The target was a DUF6514 family protein from Gemmiger.

Target sequence: MSIFSCTYRITIQKKQVKIVYIYRAVRQELSTPETGPYATFGILALRLEAGQWQKVCLIADVSTSRSFAADLADRCTAGQLDPRQLNDVIEDALAF

Starting nanobody, numbered sequentially along the chain: DVQLVESGGGLVQAGGSLRLSCAASGFTVSDYYMYWGRQAPGKGREWVSGITPGRGATAYASSVKGRFTISRDNAKNTLYLQMNNLKPEDTALYYCARLDVENEDNFSDYWGQGTQVTVSS

Here is the predicted structure of the unmutated complex.
């Protein structure tokens, strides 16, 4: 079971066709009653809006492997993934 | 000290080509998400193309895809934008930028002064 949190704030613009997303692996320091504190890597979705990057979504616990999370984030960026699909893409990547 | 210096802009006829350069100092370009933006007269800044750290996966705005190619030369610590089949709509001040993502709450841009591209019809 992965621990993740995605808080969507997708502002509907008059045209969504020009919306640019990037995805970045980010180090997270998390804690559960079972594990105590631990380090992992999440994937952060950012949108460029009016010349400034805005946080769209964070999946907080994707993998303890930096390279896995970074490669997945880079593929999401290259494909211009819609952030509403991010959770499903991560779950599919984690399935075996 | 972080510095981005763009060059290679100029006046070109529609259909022509230009290559923009962004010489970076104070950091390694392959460690960061790097991108080109542009600002046309009277308009806001628009993202054009970006390249991811490490392996360098690329993405493009739909208006330039197939015409522009982003690349980098890690030995020269320089980012490039090859612009082919230029149109008058491409006229803008072009900026090279570095996106810093420290964590989910701390991310910002650093960009240079830009280089002017003017495409005559």
């Amino acid at each position: 079971m992965s621990i993740f949190s995605c808080t969507y704030r997708i502002t509907i613009q008059k045209k969504q066709v020009k919306i640019v997303y990037i995805y970045r692996a980010v180090r997270q320091e998390l804690s559960t009653p079972e594990t105590g504190p631990y380090a992992t890597f999440g994937i952060l979705a950012l949108r460029l809006e009016a010349g400034q990057w805005q946080k769209v979504c964070l999946i907080a616990d994707v993998s303890t492997s930096r390279s896995f999370a970074a490669d997945l984030a880079d593929r999401c960026t290259a494909g211009q993934l819609d952030p509403r699909q991010l959770n499903d893409v991560i779950e599919d990547a984690l399935a075996f | 000290d972080v510095q981005l210096v763009e060059s290679g802009g100029g006046l070109v006829q529609a259909g022509g080509s230009l290559r923009l350069s962004c010489a970076a100092s104070g950091f390694t370009v392959s460690d960061y998400y790097m991108y080109w933006g542009r600002q046309a007269p009277g308009k806001g800044r628009e993202w054009v193309s970006g390249i991811t750290p490490g392996r360098g996966a690329t993405a493009y705005a739909s208006s330039v895809k197939g015409r522009f190619t982003i690349s980098r030369d890690n030995a020269k610590n320089t980012l490039y934008l090859q612009m082919n089949n230029l149109k008058p709509e491409d006229t803008a001040l072009y900026y090279c930028a570095r996106l810093d993502v420290e964590n989910e709450d701390n991310f910002s841009d650093y960009w240079g002064q830009g280089t002017q591209v003017t495409v005559s019809s």

All structures and binding effects here are a prediction model's estimates, not measurements.

## Step 1: p.Tyr35Val/p.Thr52His

For predicted binding, p.Tyr35Val/p.Thr52His was highly detrimental. In the starting binder, Tyr35 in CDR1 lay against target Trp53 and hydrogen-bonded to it, while Thr52 in CDR2 rested on the target's helical Asp74 and Thr77. The variant could not be placed reliably. Losing the aromatic ring, crowding the helix, or both may have been responsible.

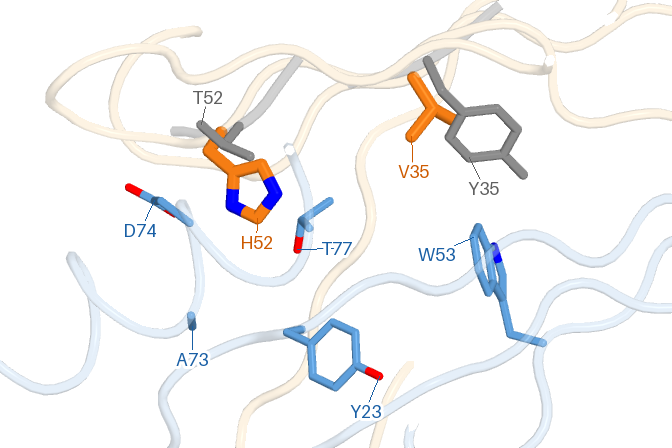
Close-up of p.Tyr35Val/p.Thr52His, with old side chains gray, new ones orange, and target Tyr23, Trp53, Ala73, Asp74 and Thr77 blue. In every panel, a dashed line is a polar contact in that particular model; the description keeps to bonds found in a majority of the models.

## Step 2: p.Tyr35Phe/p.Thr58Ser

Swapped into the incumbent, still the starting design, p.Tyr35Phe/p.Thr58Ser hardly altered predicted binding and was not kept. Phe35 gave up the hydrogen bond but stayed against target Trp53, suggesting that the ring mattered more than the hydroxyl. In CDR2, Ser58 only grazed target Ala78, as threonine had.

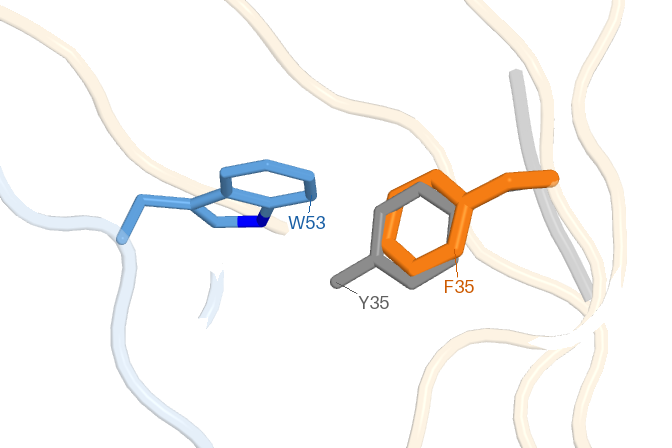
The p.Tyr35Phe mutation beside target Trp53.

## Step 3: p.Ala57Val/p.Val101Glu

The binder next received p.Ala57Val/p.Val101Glu, and predicted binding declined steeply. Ala57 in CDR2 had lightly brushed target Asp74 and Ala78, and Val101 in CDR3 had done likewise with target Arg24, Val26, Leu44 and Leu46. No dependable pose emerged for the variant. A carboxylate may be costly to bury beside that mostly hydrophobic patch, even with an arginine nearby, but this step did not separate the mutations.

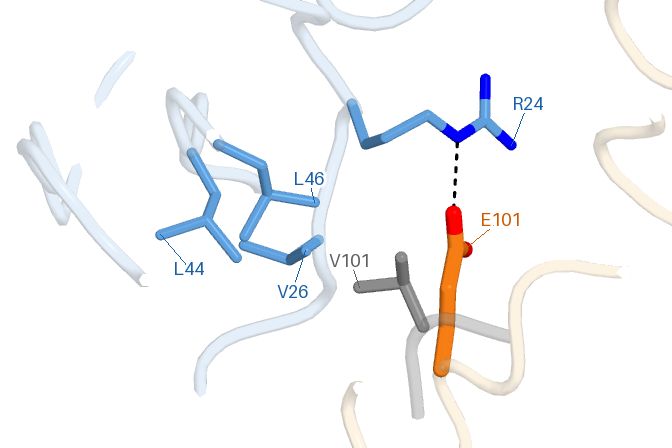
The p.Val101Glu mutation with target Arg24, Val26, Leu44 and Leu46.

## Step 4: p.Tyr35Arg/p.Arg55Ser

Against the incumbent, the p.Tyr35Arg/p.Arg55Ser variant was predicted to bind more weakly. Arg35 lay along target Leu48 and Trp53 without tyrosine's hydrogen bond. In CDR2, replacing Arg55 removed a salt bridge to target Asp71 and left a serine that scarcely reached target Asp74. Either a charge among hydrophobic side chains or the missing ion pair could explain the decline.

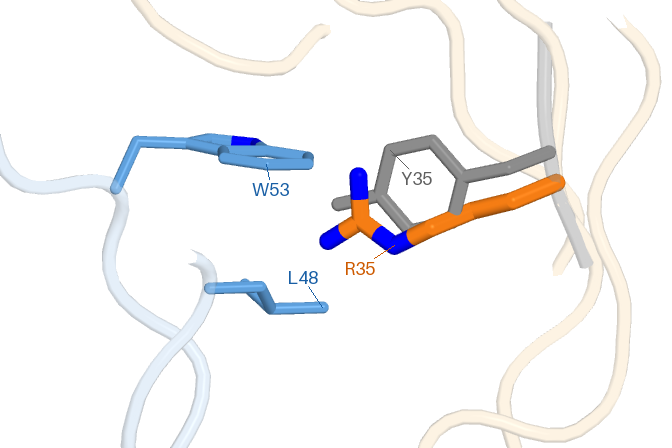
The p.Tyr35Arg mutation with target Leu48 and Trp53.

## Step 5: p.Thr58Phe

As far as modelled binding went, p.Thr58Phe was detrimental. Binder position 58 made only glancing contact with target Ala78 before and after, so the large ring gained no packing. The contacts did not explain the loss, and the starting design remained the incumbent.

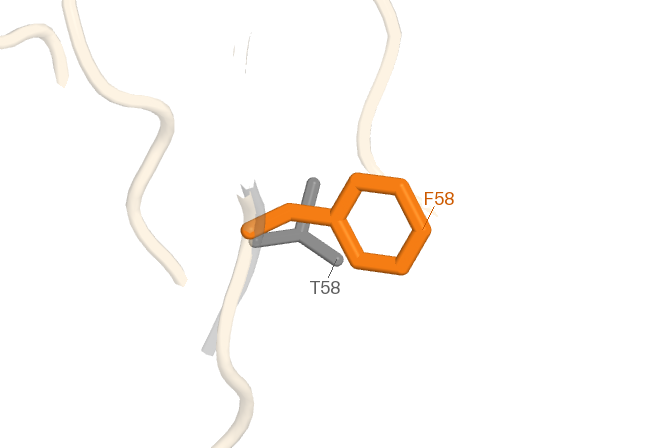
The p.Thr58Phe mutation, with no target residue close enough to draw.

## Step 6: p.Phe107Trp

Introduced into the incumbent, p.Phe107Trp boosted predicted binding and was carried forward. Phe107 in CDR3 had sat against the target's strand residues Leu46, Trp53, Gln54 and Lys55. Tryptophan kept those contacts, reached target Leu44 and hydrogen-bonded to the backbone of target Trp53. Its larger ring and NH donor plausibly suited a site offering both hydrophobic surface and accessible backbone.

Elsewhere, binder Ala59 settled against target Ala78 and binder Asp105 formed a salt bridge with target Lys55, while framework Trp47 lost its packing against target Leu48.

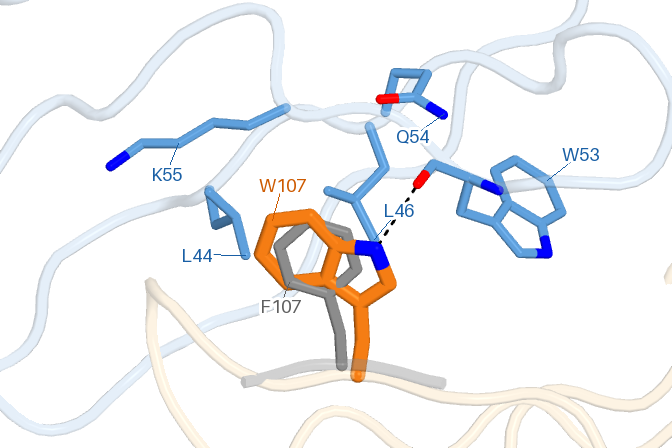
The p.Phe107Trp mutation among target Leu44, Leu46, Trp53, Gln54 and Lys55.

## Step 7: p.Tyr33Phe

The next mutation was p.Tyr33Phe, and the computed outcome was essentially no change. In the incumbent, Tyr33 in CDR1 leaned on target Ile22 and Thr77, whereas phenylalanine retained only Ile22. The hydroxyl seemed dispensable, although new packing by binder Trp47 and Ala59 may have compensated. Tyrosine stayed.

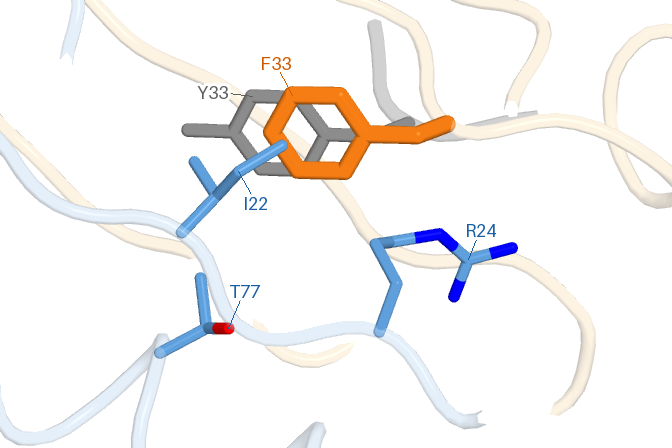
The p.Tyr33Phe mutation with target Ile22, Arg24 and Thr77.

## Step 8: p.Thr52Pro/p.Trp107Phe

Compared with the incumbent, p.Thr52Pro/p.Trp107Phe was predicted to bind more tightly, and it took over. Pro52 stayed against target Asp74 but not Thr77. Restoring Phe107 gave up target Leu44 and the backbone hydrogen bond, and binder Asp105 lost its salt bridge. Meanwhile, binder Tyr33 gained target Arg24, and binder Trp47 gained target Ile22 and Trp53.

Because this undid step 6, the new incumbent differed from the start only by Pro52, which therefore earned the credit for the advance over that design. Proline restricts the backbone and may have held CDR2 in a shape that seated the binder better. Whether the reversion itself helped was not established.

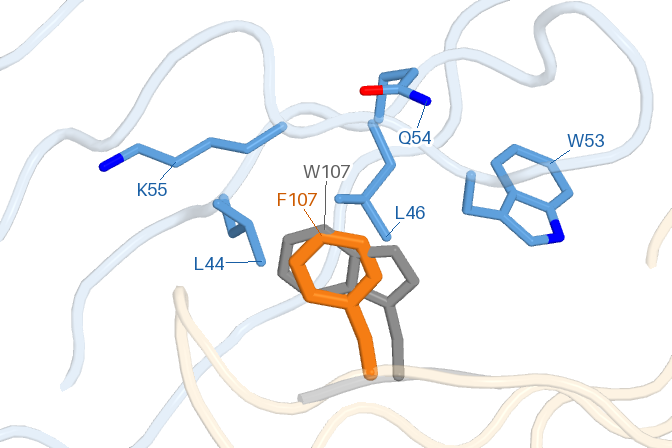
The p.Trp107Phe mutation among target Leu44, Leu46, Trp53, Gln54 and Lys55.

## Step 9: p.Asn103Ser

In terms of predicted binding, p.Asn103Ser was neutral and was not adopted. Both side chains at this CDR3 position merely skimmed target Val26 and Leu44. Exchanging small polar residues at the edge of the interface apparently put little at stake.

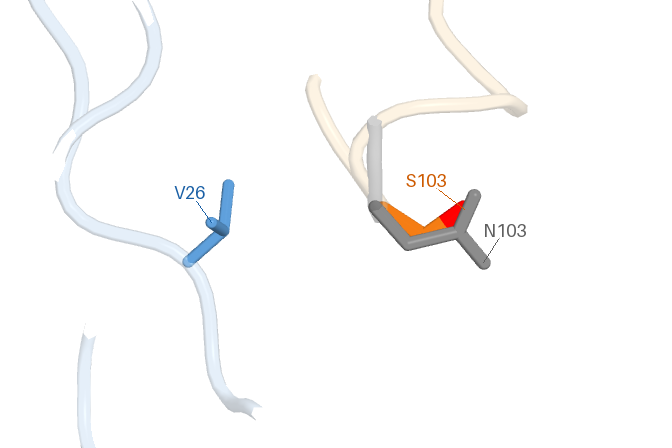
The p.Asn103Ser mutation near target Val26.

## Step 10: p.Pro52Tyr/p.Ala59Ser

Placed in the incumbent, p.Pro52Tyr/p.Ala59Ser severely impaired modelled binding. Where proline had rested on target Asp74, Tyr52 spread across target Arg24, Asp74 and Thr77, hydrogen-bonding to Thr77 and the backbone of target Tyr23. Ser59 in CDR2 kept alanine's contact with target Thr77 but lost Ala78.

A richer set of contacts thus accompanied a much poorer prediction. Losing proline's constraint, adding bulk, or putting a hydroxyl against the helix may have outweighed the gains.

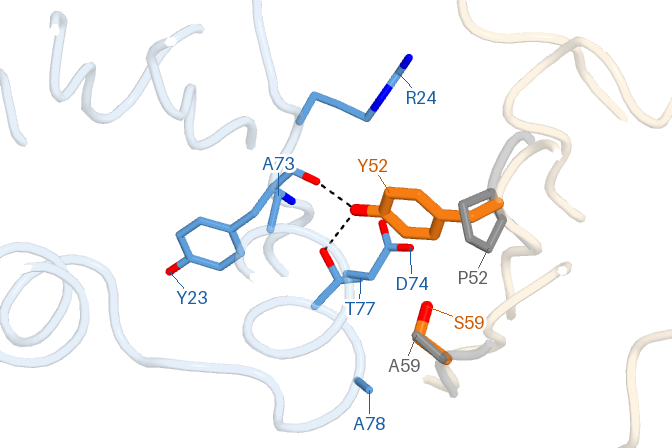
The p.Pro52Tyr/p.Ala59Ser mutations with target Tyr23, Arg24, Ala73, Asp74, Thr77 and Ala78.

## Step 11: p.Leu99Tyr/p.Glu104Trp

CDR3 was changed by p.Leu99Tyr/p.Glu104Trp, and the predicted result was a large decline. Tyr99 added target Leu46 to leucine's contact with target Trp53. Glu104 had formed a salt bridge with target Lys55 and touched target Leu58. Trp104 instead covered target Phe4, Ser5, Leu44 and Lys55 through Leu58, with a backbone hydrogen bond to Lys55, while binder Asp105 took over the salt bridge.

These contacts did not account for the drop, though the bulky rings may have strained the loop.

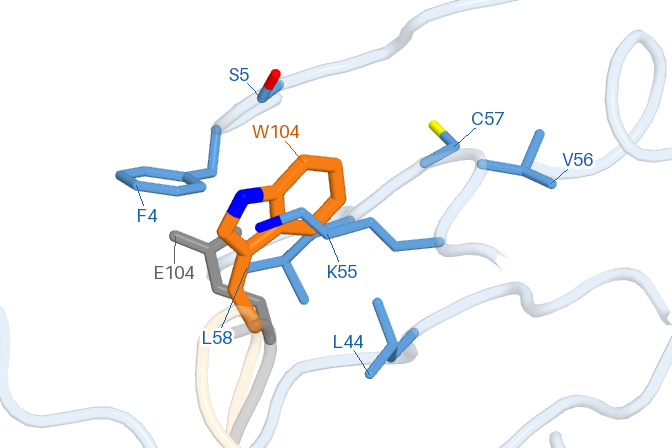
The p.Glu104Trp mutation with target Phe4, Ser5, Leu44 and Lys55 through Leu58.

## Step 12: p.Tyr35Trp

The p.Tyr35Trp variant and the incumbent were predicted to bind about equally, so tyrosine remained. Binder Trp35 still lay against target Trp53 but lacked the hydrogen bond. Together with the tolerated phenylalanine, and the poorer double mutants carrying valine or arginine, this suggested that an aromatic face was the main requirement here.

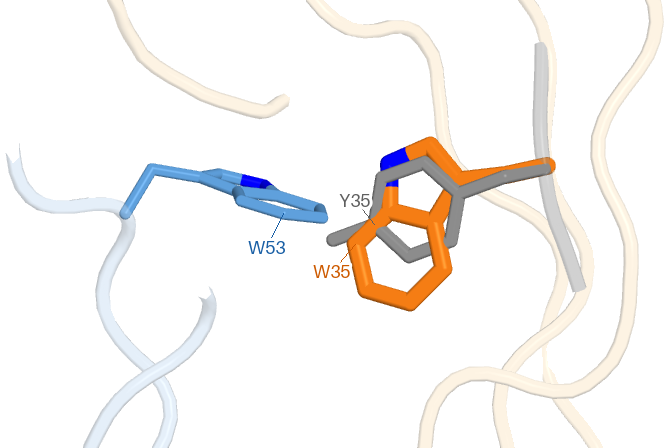
The p.Tyr35Trp mutation beside target Trp53.

## Step 13: p.Pro53Ser/p.Gly54Arg

For computed binding, p.Pro53Ser/p.Gly54Arg was detrimental. Binder Pro53 had only brushed target Arg24, and serine lost even that. Neither glycine nor arginine at binder position 54 engaged the target consistently. With so little direct contact involved, an altered CDR2 shape was a plausible cause, since proline and glycine often define turns.

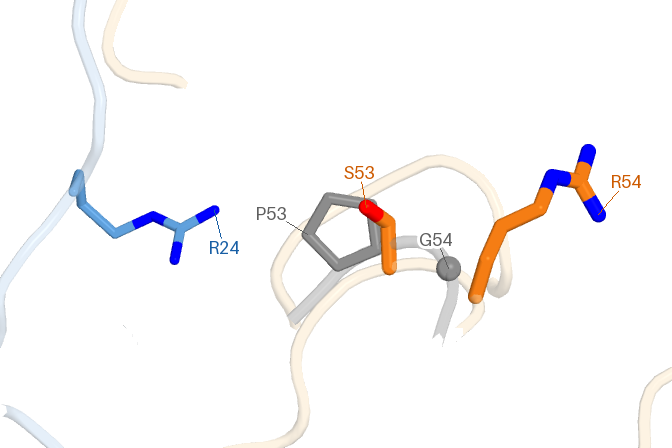
The p.Pro53Ser/p.Gly54Arg mutations near target Arg24.

## Step 14: p.Pro53Ser/p.Asp109Ser

Swapped into the incumbent, p.Pro53Ser/p.Asp109Ser weakened predicted binding. This time Ser53 kept the faint contact with target Arg24. Ser109 in CDR3 preserved aspartate's hydrogen bond to target Trp53 but not its packing, and binder Trp47 also stopped packing there. Reduced coverage of that tryptophan might have mattered, but this decline and the previous one also shared the loss of binder Pro53. Neither mutation was isolated.

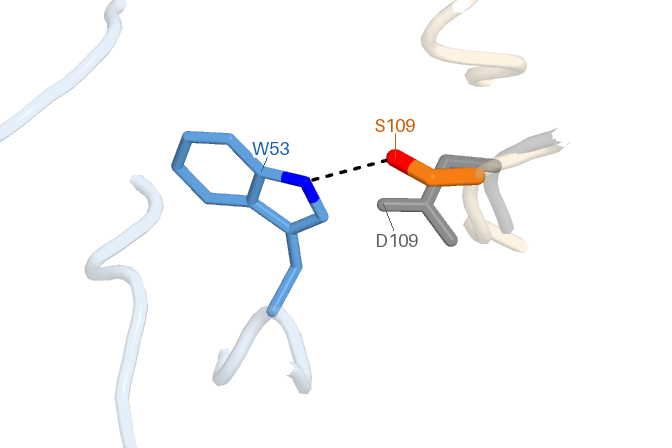
The p.Asp109Ser mutation beside target Trp53.

## Step 15: p.Pro52Thr/p.Val101Glu

The binder was given p.Pro52Thr/p.Val101Glu, and expected binding fell sharply. In the incumbent, Pro52 met target Asp74 and Val101 pressed against target Arg24, but the variant had no trustworthy placement.

Restoring Thr52 presumably surrendered the earlier gain, yet the starting design had docked with that threonine. Glu101 was the only difference from that sequence, which implicated it in the lost pose and supported the idea that this patch disfavored a carboxylate.

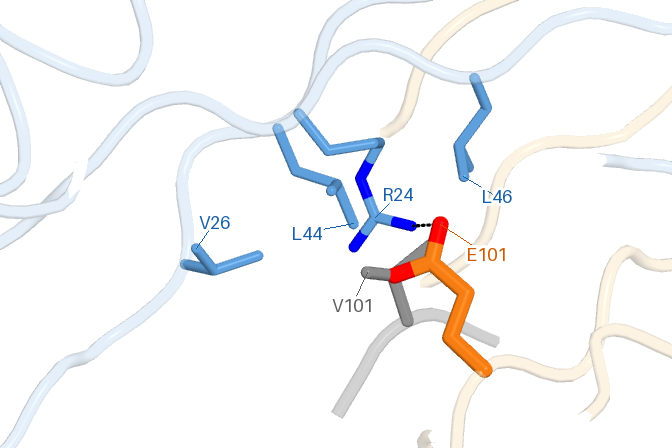
The p.Val101Glu mutation with target Arg24, Val26, Leu44 and Leu46.

## Step 16: p.Glu104Ser

Set against the incumbent, p.Glu104Ser was modelled to bind about as well and was not retained. Serine kept the contact with target Leu58 and lost the salt bridge to target Lys55. Binder Asp105 paired with that lysine instead, so the neighboring acid may have covered for glutamate.

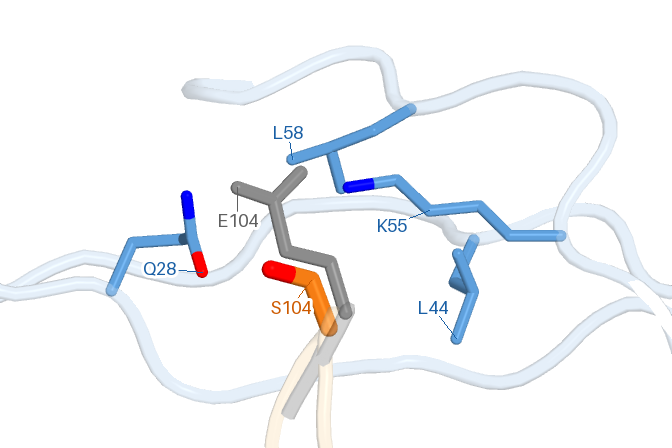
The p.Glu104Ser mutation with target Gln28, Leu44, Lys55 and Leu58.

## Step 17: p.Tyr33Phe/p.Pro52Phe

As for predicted binding, p.Tyr33Phe/p.Pro52Phe was strongly detrimental. Tyr33 had rested on target Ile22 and Arg24, and Pro52 on target Asp74, but the variant's binding mode was too uncertain to interpret. Since Phe33 alone had been neutral in an earlier incumbent, Phe52 was the likelier cause. That fitted the poor showing of the variants with histidine or tyrosine there.

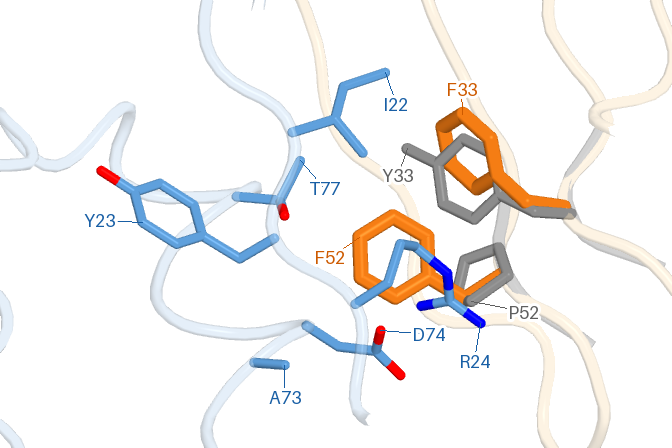
The p.Tyr33Phe/p.Pro52Phe variant laid onto the earlier design's pose, with target Ile22, Tyr23, Arg24, Ala73, Asp74 and Thr77.

## Step 18: p.Thr58Val

Introduced into the incumbent, p.Thr58Val left predicted binding about the same and was not kept. Valine, like threonine, only just reached target Ala78, while neighboring binder Ala57 gained packing against target Asp74. With serine and valine tolerated and phenylalanine disfavored, size seemed to matter more than polarity at binder position 58.

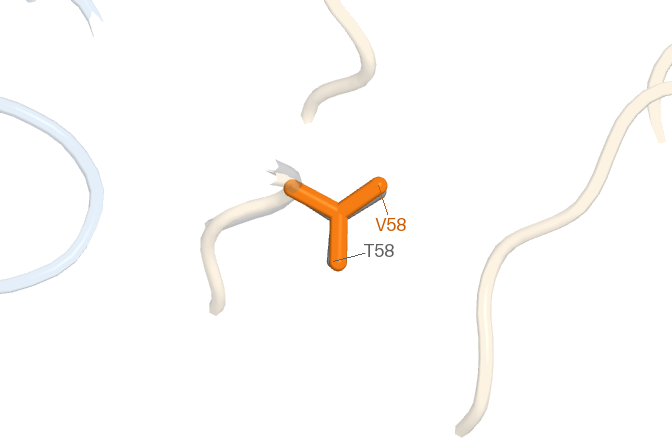
The p.Thr58Val mutation, with no target residue near enough to draw.

## The resulting design and what the target favored

The best design came from step 8. Its only net mutation was p.Thr52Pro, yet it was predicted to bind far better than the start, with a confidently modelled interface.

Final sequence: DVQLVESGGGLVQAGGSLRLSCAASGFTVSDYYMYWGRQAPGKGREWVSGIPPGRGATAYASSVKGRFTISRDNAKNTLYLQMNNLKPEDTALYYCARLDVENEDNFSDYWGQGTQVTVSS

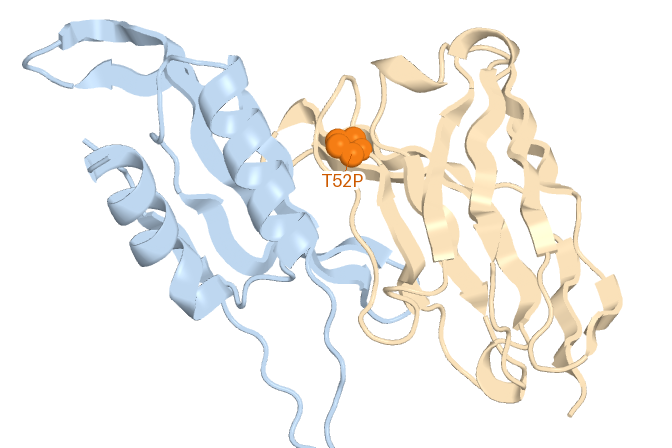
The whole final complex, with the target pale blue, the binder pale orange and the p.Thr52Pro side chain as orange spheres.

The predictions favored a binder that surrounded target Trp53, here using Tyr35, Trp47, Leu99, Phe107 and Asp109. Binder position 35 accepted tyrosine, phenylalanine or tryptophan, with the hydrogen bond optional. Position 107 suited a large aromatic: tryptophan beat phenylalanine alongside Thr52, but was never tried with Pro52. An aromatic at binder position 33 covered target Ile22, while framework Trp47 and Arg45 extended the interface to target Val20 and Gly51, respectively.

Against the target helix, the predictions favored a compact CDR2, with Pro52 on target Asp74, Ala59 on target Thr77 and Ala78, and a small residue at binder position 58. In CDR3, nonpolar Val101 suited the patch around target Arg24, and either binder Glu104 or Asp105 could pair with target Lys55.

The clearest things to avoid in the binder were glutamate at 101, phenylalanine at 58 and, judging from double mutants, aromatics at 52. The predictions also disfavored variants that removed the ring at 35, replaced Pro53, or enlarged 99 and 104 together, although individual blame remained uncertain. Extra contact alone was a poor guide to predicted binding.